The target is a UPF0033 domain-containing protein from bacteria, and the binder is a nanobody, a single-domain antibody fragment. Both are numbered straight along the chains shown here, not by an antibody numbering scheme.

Target sequence: MTPPIDRASLVPGATVDFEDMGCGDLAIALMDAMKPLQPGQILKVRALDSGAVEDIPAWCRMRGHALLLSPDEQDREHYYIQKGA

Starting nanobody: QVQLQESGGGLVQAGDSLRLSCAASGRTSSLKTYGWFRQAPGKEREFVAGIRWDDGRTHYADFVKGRFTISRDNVKNTVYLQMNSLKPEDTAVYYCAATYVTDPVREERFYAYWGQGTQVTVSS

The two are predicted to dock like this:
């Protein structure tokens, strides 16, 4: 059993707010936002577009990043993405 | 999709003031931090000042020491750099930049969009 991730222990290397940015622009913006981070650093992303719930996990798998947290009951708007190698 | 256009550069005397403008156009709604950078001949580009769009909070490089003020006009979608007490060492190309990042970032690698720059020359 994996212990739940403690949201308070996650320290973002950068925080971005894409608001309701659509899927085409979202992928490009994610690549740009992740570029300055080092492997292991966390990008905190606010994304409100209805497609983000599917698009961000898919993007993370494609790029080899770890999606640590998605929006849930505690935080309805943020994704925490750890940069892969 | 985002265009940043600087204006207001020119030749001035030491001690003068100058105001730079940066007009943002295109898909700007998600841009959360704007900054000014400068690059003097033979030097690396360096951070000058930044402003968080939503609440107007500012951050400055140490060398500014209150001489420069960054501000914004929400209606005109424009960022300004008021430069007072100019010195010859302030001579540089000044660049406007913007990013999705909400943190008070100073490193150019965090800025996704850049203007073409405007020359400021301060003669002694």
């Amino acid at each position: 059993m994996t212990p739940p991730i403690d949201r308070a222990s996650l320290v973002p290397g950068a925080t971005v707010d894409f608001e309701d940015m659509g899927c085409g622009d979202l992928a490009i913006a994610l690549m740009d936002a992740m570029k300055p981070l080092q492997p292991g650093q966390i990008l905190k992303v606010r994304a409100l577009d209805s497609g983000a719930v599917e698009d961000i996990p898919a993007w993370c798998r494609m790029r080899g990043h770890a999606l640590l947290l998605s929006p849930d009951e505690q935080d309805r708007e943020h994704y925490y993405i750890q940069k892969g190698a | 999709q985002v265009q940043l256009q600087e204006s207001g550069g020119g030749l001035v005397q030491a001690g003068d003031s100058l105001r730079l403008s940066c007009a943002a156009s295109g898909r700007t709604s998600s841009l959360k931090t704007y900054g000014w950078f400068r690059q003097a001949p033979g030097k690396e580009r360096e951070f000058v000042a930044g402003i968080r769009w939503d609440d107007g909070r500012t951050h400055y490089a140490d060398f500014v020491k209150g001489r420069f003020t960054i501000s914004r006009d929400n209606v005109k979608n424009t960022v300004y750099l008021q430069m007072n007490s100019l010195k010859p060492e302030d001579t540089a190309v000044y660049y406007c930049a913007a990013t999705y990042v909400t943190d008070p970032v100073r490193e150019e690698r965090f800025y996704a969009y850049w203007g073409q720059g405007t020359q400021v020359t301060v003669s002694s």

The site on the target combines a strand (Ala14, Thr15, Val16, Asp17), helix residues (Asp25, Ala29, Asp32, Ala33) and loops (Gly13, Phe18, Glu19, Met21, Pro36, Leu37). It offers greasy patches, exposed strand backbone and several negative charges.

In the starting model, the binder's CDR1 handles much of the charge: Arg27 pairs with the target's Asp25, and Lys32 with Glu19. Ser30 hydrogen-bonds to the backbone of Phe18. CDR3 covers the rest. Tyr100 packs against Val16, Phe18, Met21 and Ala29, Val101 against Ala14, and Phe110 against Pro36. Thr102 hydrogen-bonds to Thr15 through both backbone and side chain, Asp103 reaches Thr15's backbone, and Arg109 reaches Pro36's.

Structures and effects alike are computed, not measured: each reported effect rests on how a structure prediction model scores the interface. Each trial is compared with the reference, the best design so far.

## Trial 1: Val101→Asp

If Val101→Asp were the only difference from the reference, would predicted binding remain the same?

Result: No, it would decrease, by a large margin. The reference stays as it is.

Val101 sits in the binder's CDR3 and packs against the target's Ala14. With Asp there, the model finds no placement it trusts, so no replacement contacts can be read. A likely reason is that a charged side chain is a poor substitute for a greasy one beside alanine.

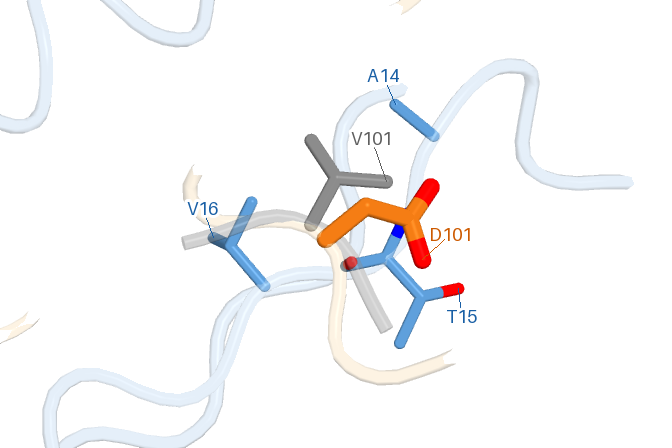
Val101→Asp in close-up, with the old side chain gray, the new one orange and the target's Ala14, Thr15 and Val16 blue. In every panel, a dashed line is a polar contact in that particular model; some don't hold up in repeat predictions, and the text doesn't count them.

## Trial 2: Ala112→Phe

True or false: relative to the reference, Ala112→Phe is predicted to favor binding to the target.

Result: True; the design ranks better, and Phe112 joins the reference.

Ala112, late in CDR3, has no steady contact with the target. Phe112 packs against the target's Asp32 and Ala33. Elsewhere, the binder's Tyr100 gains a backbone-to-backbone hydrogen bond with Asp17, while Val101 gives up its packing on Ala14. The larger side chain probably helps by covering surface that alanine leaves open.

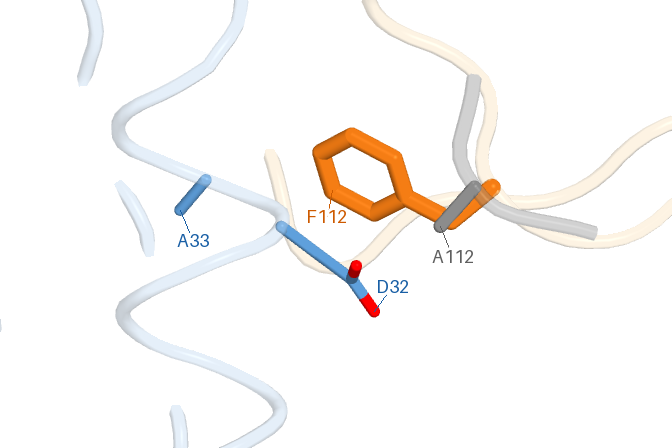
Ala112→Phe beside the target's Asp32 and Ala33.

## Trial 3: Ser30→Phe

Before I put Ser30→Phe on the order sheet, tell me: is it predicted to hurt binding to the target?

Result: No, it's essentially neutral. The reference keeps Ser30.

Ser30 is in CDR1 and, in the current reference, packs against the target's Phe18. Phe30 turns to Glu19 and Met21 instead. One set of contacts seems to be traded for another, with no clear net gain from the added bulk.

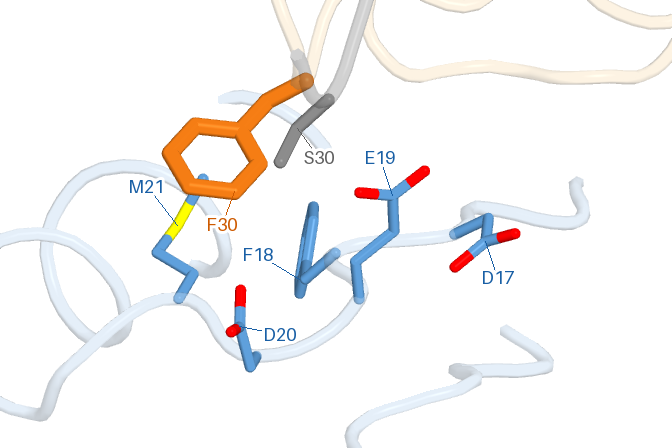
Ser30→Phe, with the target's Asp17, Phe18, Glu19, Asp20 and Met21.

## Trial 4: Ser29→Thr with Ser30→His

A short answer for my report, please: what is the expected effect on binding of Ser29→Thr and Ser30→His together?

Result: Expected to diminish binding. The reference is unchanged.

Both residues lie in CDR1. Position 29 only grazes the target's Glu19, before and after. His30 keeps the packing on Phe18 and adds Glu19 and Met21. On paper that is more contact, so the contacts don't explain the loss, and the pair can't be split into separate effects.

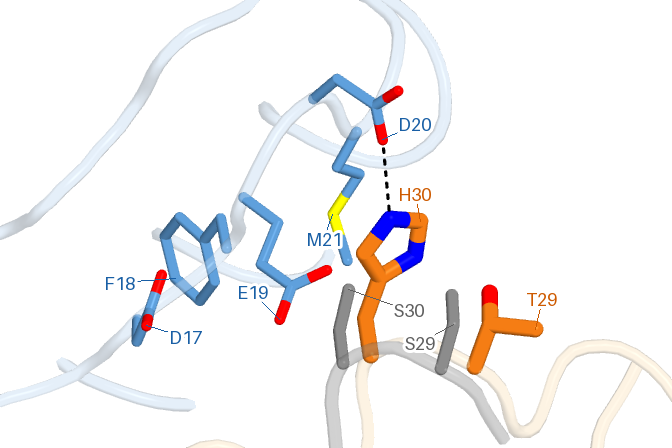
Ser29→Thr and Ser30→His, with the target's Asp17, Phe18, Glu19, Asp20 and Met21.

## Trial 5: Ser30→Ala

If Ser30→Ala were the only difference from the reference, would predicted binding remain the same?

Result: Yes, it would remain about the same. Ser30 stays in the reference.

Ala30 still packs against the target's Phe18, just as Ser30 does. The serine hydroxyl makes no listed hydrogen bond in this reference, which may be why its removal costs so little.

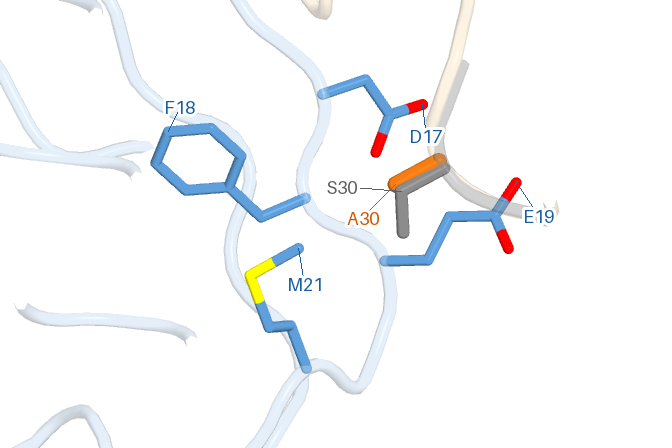
Ser30→Ala, with the target's Asp17, Phe18, Glu19 and Met21.

## Trial 6: Lys32→Arg

True or false: relative to the reference, Lys32→Arg is predicted to favor binding.

Result: False; it is predicted to disfavor binding. Lys32 remains.

In the reference, Lys32 of CDR1 packs against the target's Asp17 and Glu19 and forms salt bridges with both. Arg32 preserves all of that, but it also comes close to the target's Arg46. Repulsion between these two positive charges is a plausible cost.

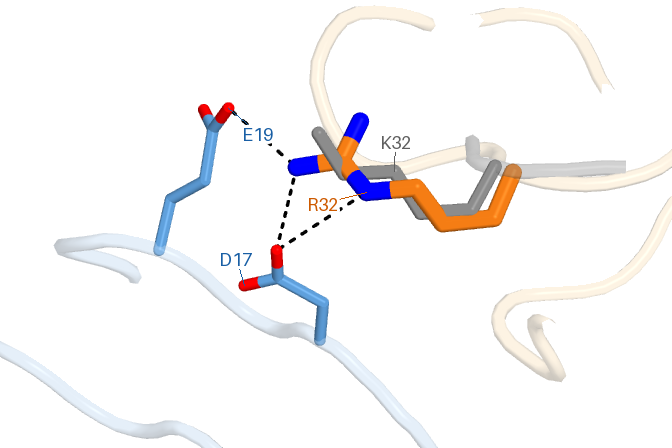
Lys32→Arg facing the target's Asp17 and Glu19.

## Trial 7: Phe110→Asp

Before I order Phe110→Asp, tell me: is it predicted to hurt binding to the target?

Result: Yes, binding suffers badly in the prediction. The reference holds.

Phe110, in CDR3, packs against the target's Pro36. Once Asp replaces it, the modelled arrangement is too uncertain to interpret. The swap removes an aromatic surface and adds a negative charge, and neither change suits a nonpolar proline.

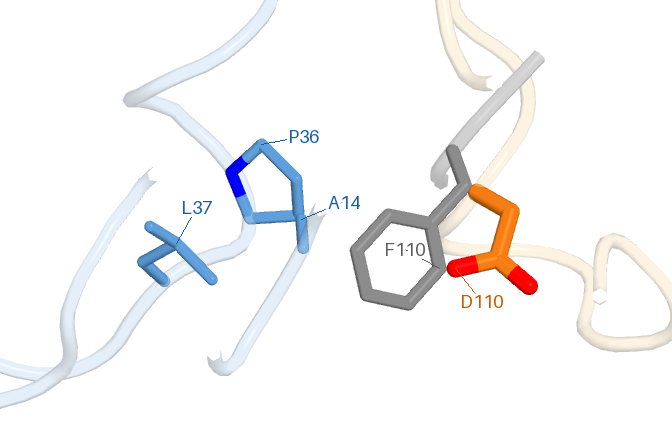
Phe110→Asp near the target's Ala14, Pro36 and Leu37.

## Trial 8: Thr102→Asp

What should my report say is the expected effect of Thr102→Asp on binding?

Result: Expected to diminish binding severely. Thr102 stays.

Thr102 is a double anchor in CDR3: its backbone and its side chain both hydrogen-bond to the backbone of the target's Thr15. With Asp102 the model offers no dependable interface. The new negative charge, with the target's Asp17 nearby, may be part of the problem.

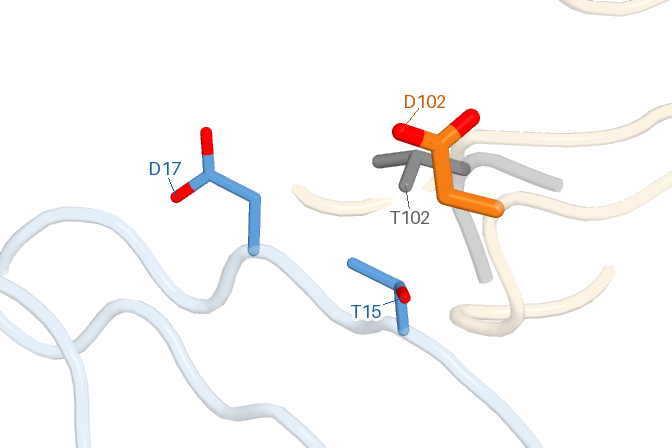
Thr102→Asp, with the target's Thr15 and Asp17.

## Trial 9: Thr102→Ser

If Thr102→Ser were the only difference from the reference, would predicted binding remain the same?

Result: No, it would decrease, again by a large margin. The reference doesn't move.

Serine keeps the hydroxyl of threonine and loses only a methyl group, yet confidence in the pose disappears. That suggests the methyl matters too, but without a readable pose, the contacts can't show why so small a swap costs so much.

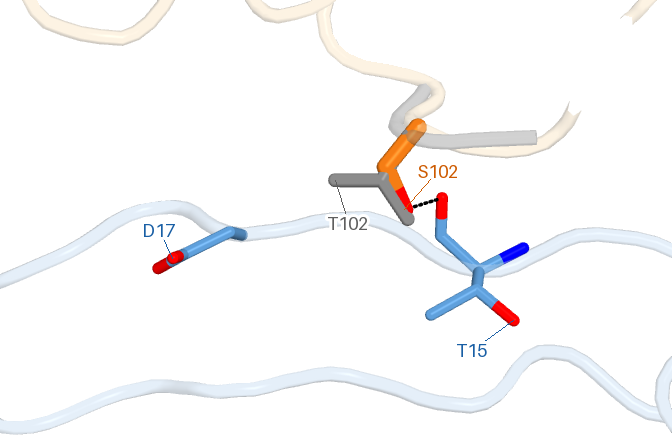
Thr102→Ser, with the target's Thr15 and Asp17.

## Trial 10: Lys32→Tyr

True or false: relative to the reference, Lys32→Tyr is predicted to favor binding to the target.

Result: False; it is predicted to disfavor binding strongly. Lys32 is retained.

Tyr32 still packs against the target's Asp17 and hydrogen-bonds to it, but contact with Glu19 is gone, along with both of Lys32's salt bridges. The likely reason is that a neutral side chain can't balance the two acids as a positive one does.

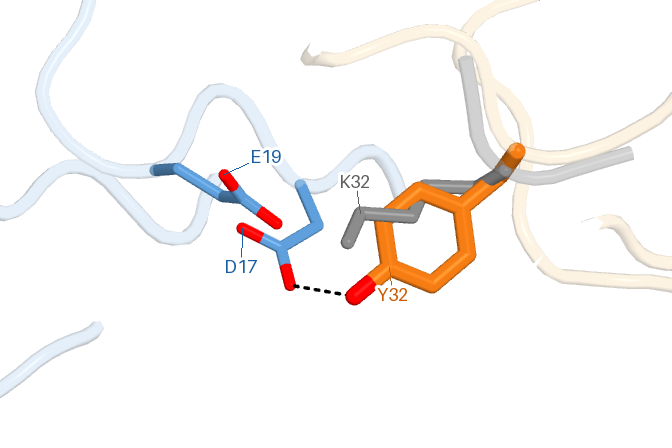
Lys32→Tyr facing the target's Asp17 and Glu19.

## Trial 11: Val101→Ala with Asp103→Gly

Before Val101→Ala and Asp103→Gly go on the order sheet together, tell me: is the pair predicted to hurt binding?

Result: Yes, binding is predicted to suffer. Neither swap is kept.

In this reference, Val101 packs against the target's Val16, while Asp103 packs against Thr15 and hydrogen-bonds to its backbone. Ala101 touches the strand only lightly. Gly103 bonds to Thr15 through its own backbone, but Thr102 loses its side-chain hydrogen bond there. Pro104 and Phe110 gain packing on Ala14, evidently not enough to compensate. The two swaps can't be judged separately.

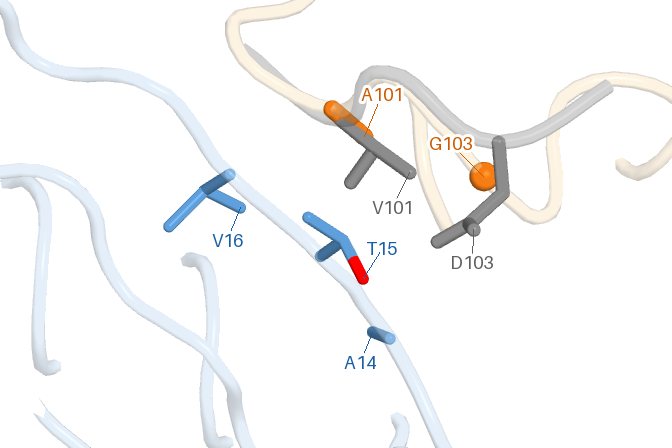
Val101→Ala and Asp103→Gly along the target's Ala14, Thr15 and Val16.

## Trial 12: Tyr100→Phe with Thr102→Gly

In brief, for my report: what is the expected effect on binding of Tyr100→Phe and Thr102→Gly together?

Result: Expected to diminish binding greatly. The reference is unchanged.

Tyr100 packs against the target's Val16, Phe18, Met21 and Ala29, and its backbone bonds to Asp17. Thr102 holds Thr15. The double swap leaves no trustworthy pose for either residue. Glycine has no side chain to make Thr102's hydrogen bond, a probable contributor, but Tyr100's share of the loss remains unknown.

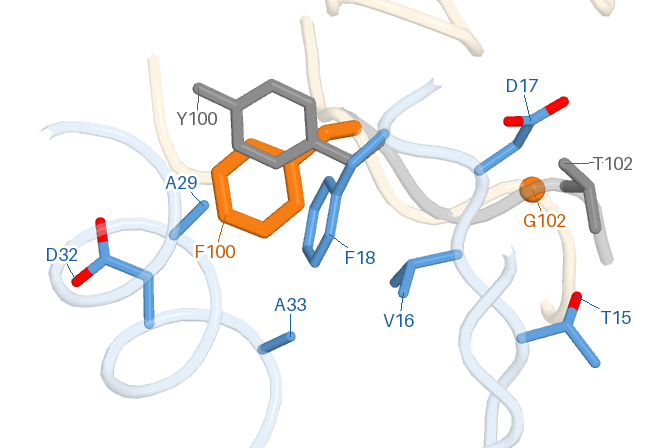
Tyr100→Phe and Thr102→Gly, with the target's Thr15, Val16, Asp17, Phe18, Ala29, Asp32 and Ala33.

## Trial 13: Phe110→Leu

If Phe110→Leu were the only difference from the reference, would predicted binding remain the same?

Result: No, it would decrease by a wide margin. Phe110 stays.

Leucine is greasy as well, so this is a gentler test than Asp110. Even so, the packing on the target's Pro36 is no longer modelled with confidence. Being nonpolar seems insufficient here; the flat aromatic ring is probably what matters.

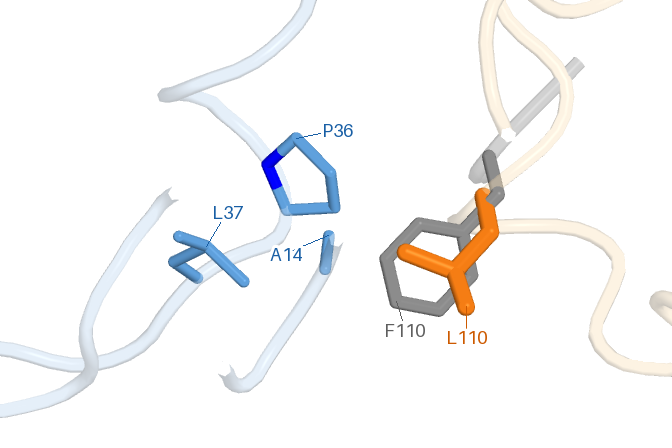
Phe110→Leu near the target's Ala14, Pro36 and Leu37.

## Trial 14: Ser30→Asn with Arg109→Glu

True or false: relative to the reference, Ser30→Asn and Arg109→Glu together are predicted to favor binding.

Result: True; the pair ranks better, and both swaps are carried forward.

Asn30's side chain hydrogen-bonds to the backbone of the target's Phe18, and its packing moves from Phe18 to Met21. In CDR3, Glu109 still packs against Pro36 but loses Arg109's hydrogen bond to that residue's backbone. Phe110 gains packing on Leu37. The new contacts may outweigh the lost bond, though neither swap can claim the credit alone.

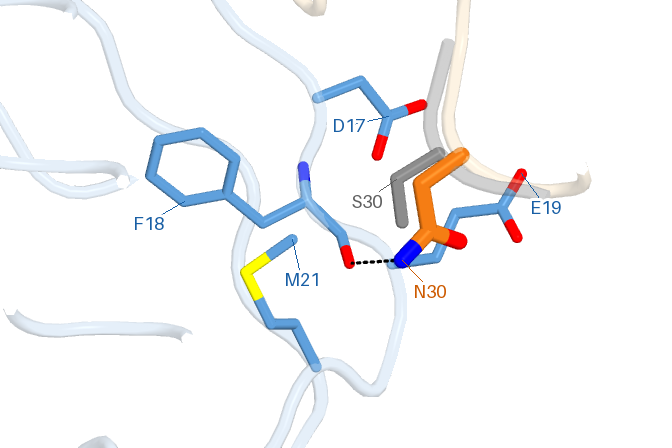
Ser30→Asn, with the target's Asp17, Phe18, Glu19 and Met21.

## Trial 15: Glu107→Arg

Before I put Glu107→Arg on the order sheet, tell me: is it predicted to hurt binding to the target?

Result: No, it is predicted to help. Arg107 enters the reference.

Glu107, in CDR3, has no steady contact with the target, and Arg107 merely brushes Pro36. Meanwhile, Asn30 loses its hydrogen bond to Phe18's backbone. These contacts don't account for the gain. Exchanging a negative charge for a positive one near an acidic site might help from a distance, but that is only a guess.

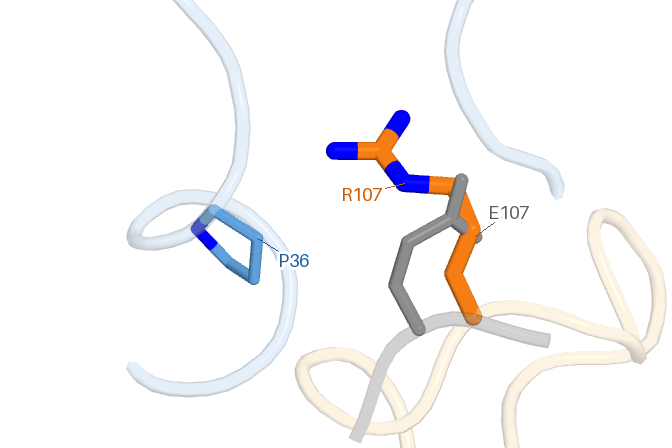
Glu107→Arg beside the target's Pro36.

## Trial 16: Phe110→Leu, on the new reference

The reference has changed since this swap was last tried, so for my report: what is its expected effect on binding now?

Result: Expected to diminish binding severely. The reference keeps Phe110.

Phe110 now packs against the target's Ala14, Pro36 and Leu37, a broader contact than before. With Leu110 the model again fails to commit to a pose. The repeat supports the same inference: this pocket favors an aromatic ring over a merely greasy chain.

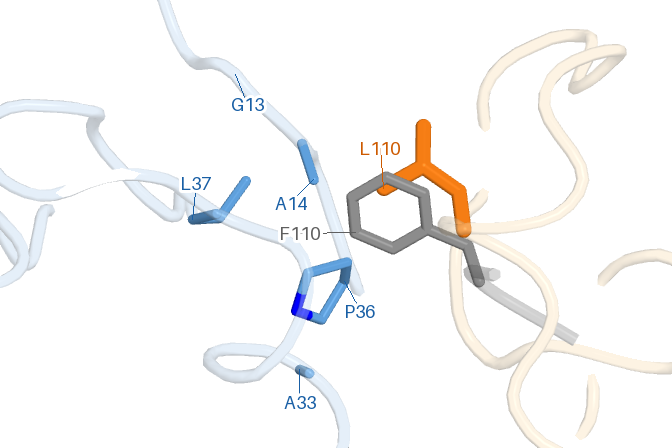
Phe110→Leu, with the target's Gly13, Ala14, Ala33, Pro36 and Leu37.

## The best design

The best design is the reference after Trial 15. It carries Ser30→Asn, Glu107→Arg, Arg109→Glu and Ala112→Phe, and is predicted to be far better than the start, with a confidently modelled interface.

Final nanobody: QVQLQESGGGLVQAGDSLRLSCAASGRTSNLKTYGWFRQAPGKEREFVAGIRWDDGRTHYADFVKGRFTISRDNVKNTVYLQMNSLKPEDTAVYYCAATYVTDPVRREEFYFYWGQGTQVTVSS

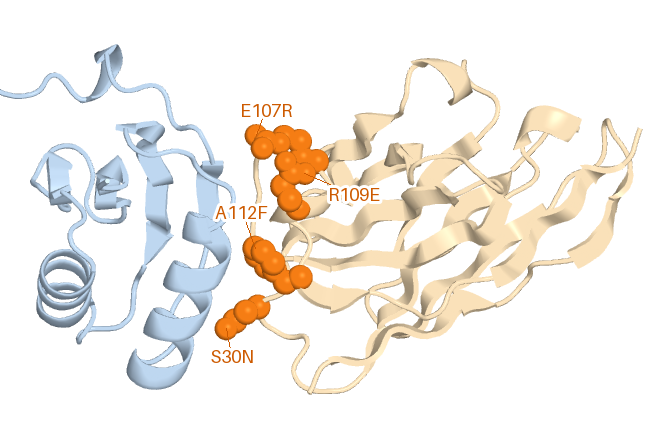
The whole final complex, with the target pale blue, the binder pale orange and the side chains that differ from the start shown as orange spheres.

## What this target wants from a binder

The predictions favor a CDR3 that lies along the target's strand and fills the greasy surface beside it. Position 110 needs phenylalanine: both leucine and aspartate fail there. Position 112 gains from phenylalanine's bulk over Asp32 and Ala33. Position 102 wants threonine, whose backbone and side chain both hold Thr15; even serine is costly. Position 101 should stay nonpolar. Valine is the safe choice, since aspartate fails, and alanine was tested only alongside a change at 103.

In CDR1, position 32 needs a positive charge for Asp17 and Glu19, and lysine suits it better than arginine, which approaches the target's Arg46. Arg27's salt bridge with Asp25 looks worth keeping, though no swap tests it. Position 30 tolerates alanine or phenylalanine; asparagine appears only in a winning pair, and histidine only in a losing one.

What to avoid is negative charge at 101, 102 or 110. Acidity isn't barred everywhere, since Glu109 sits in the best design, though its own contribution is unresolved. The binder's Asp54 lies near the target's Asp17 and Glu19, a like-charge clash that remains untested. Arg107 is predicted to help, for reasons the contacts leave open.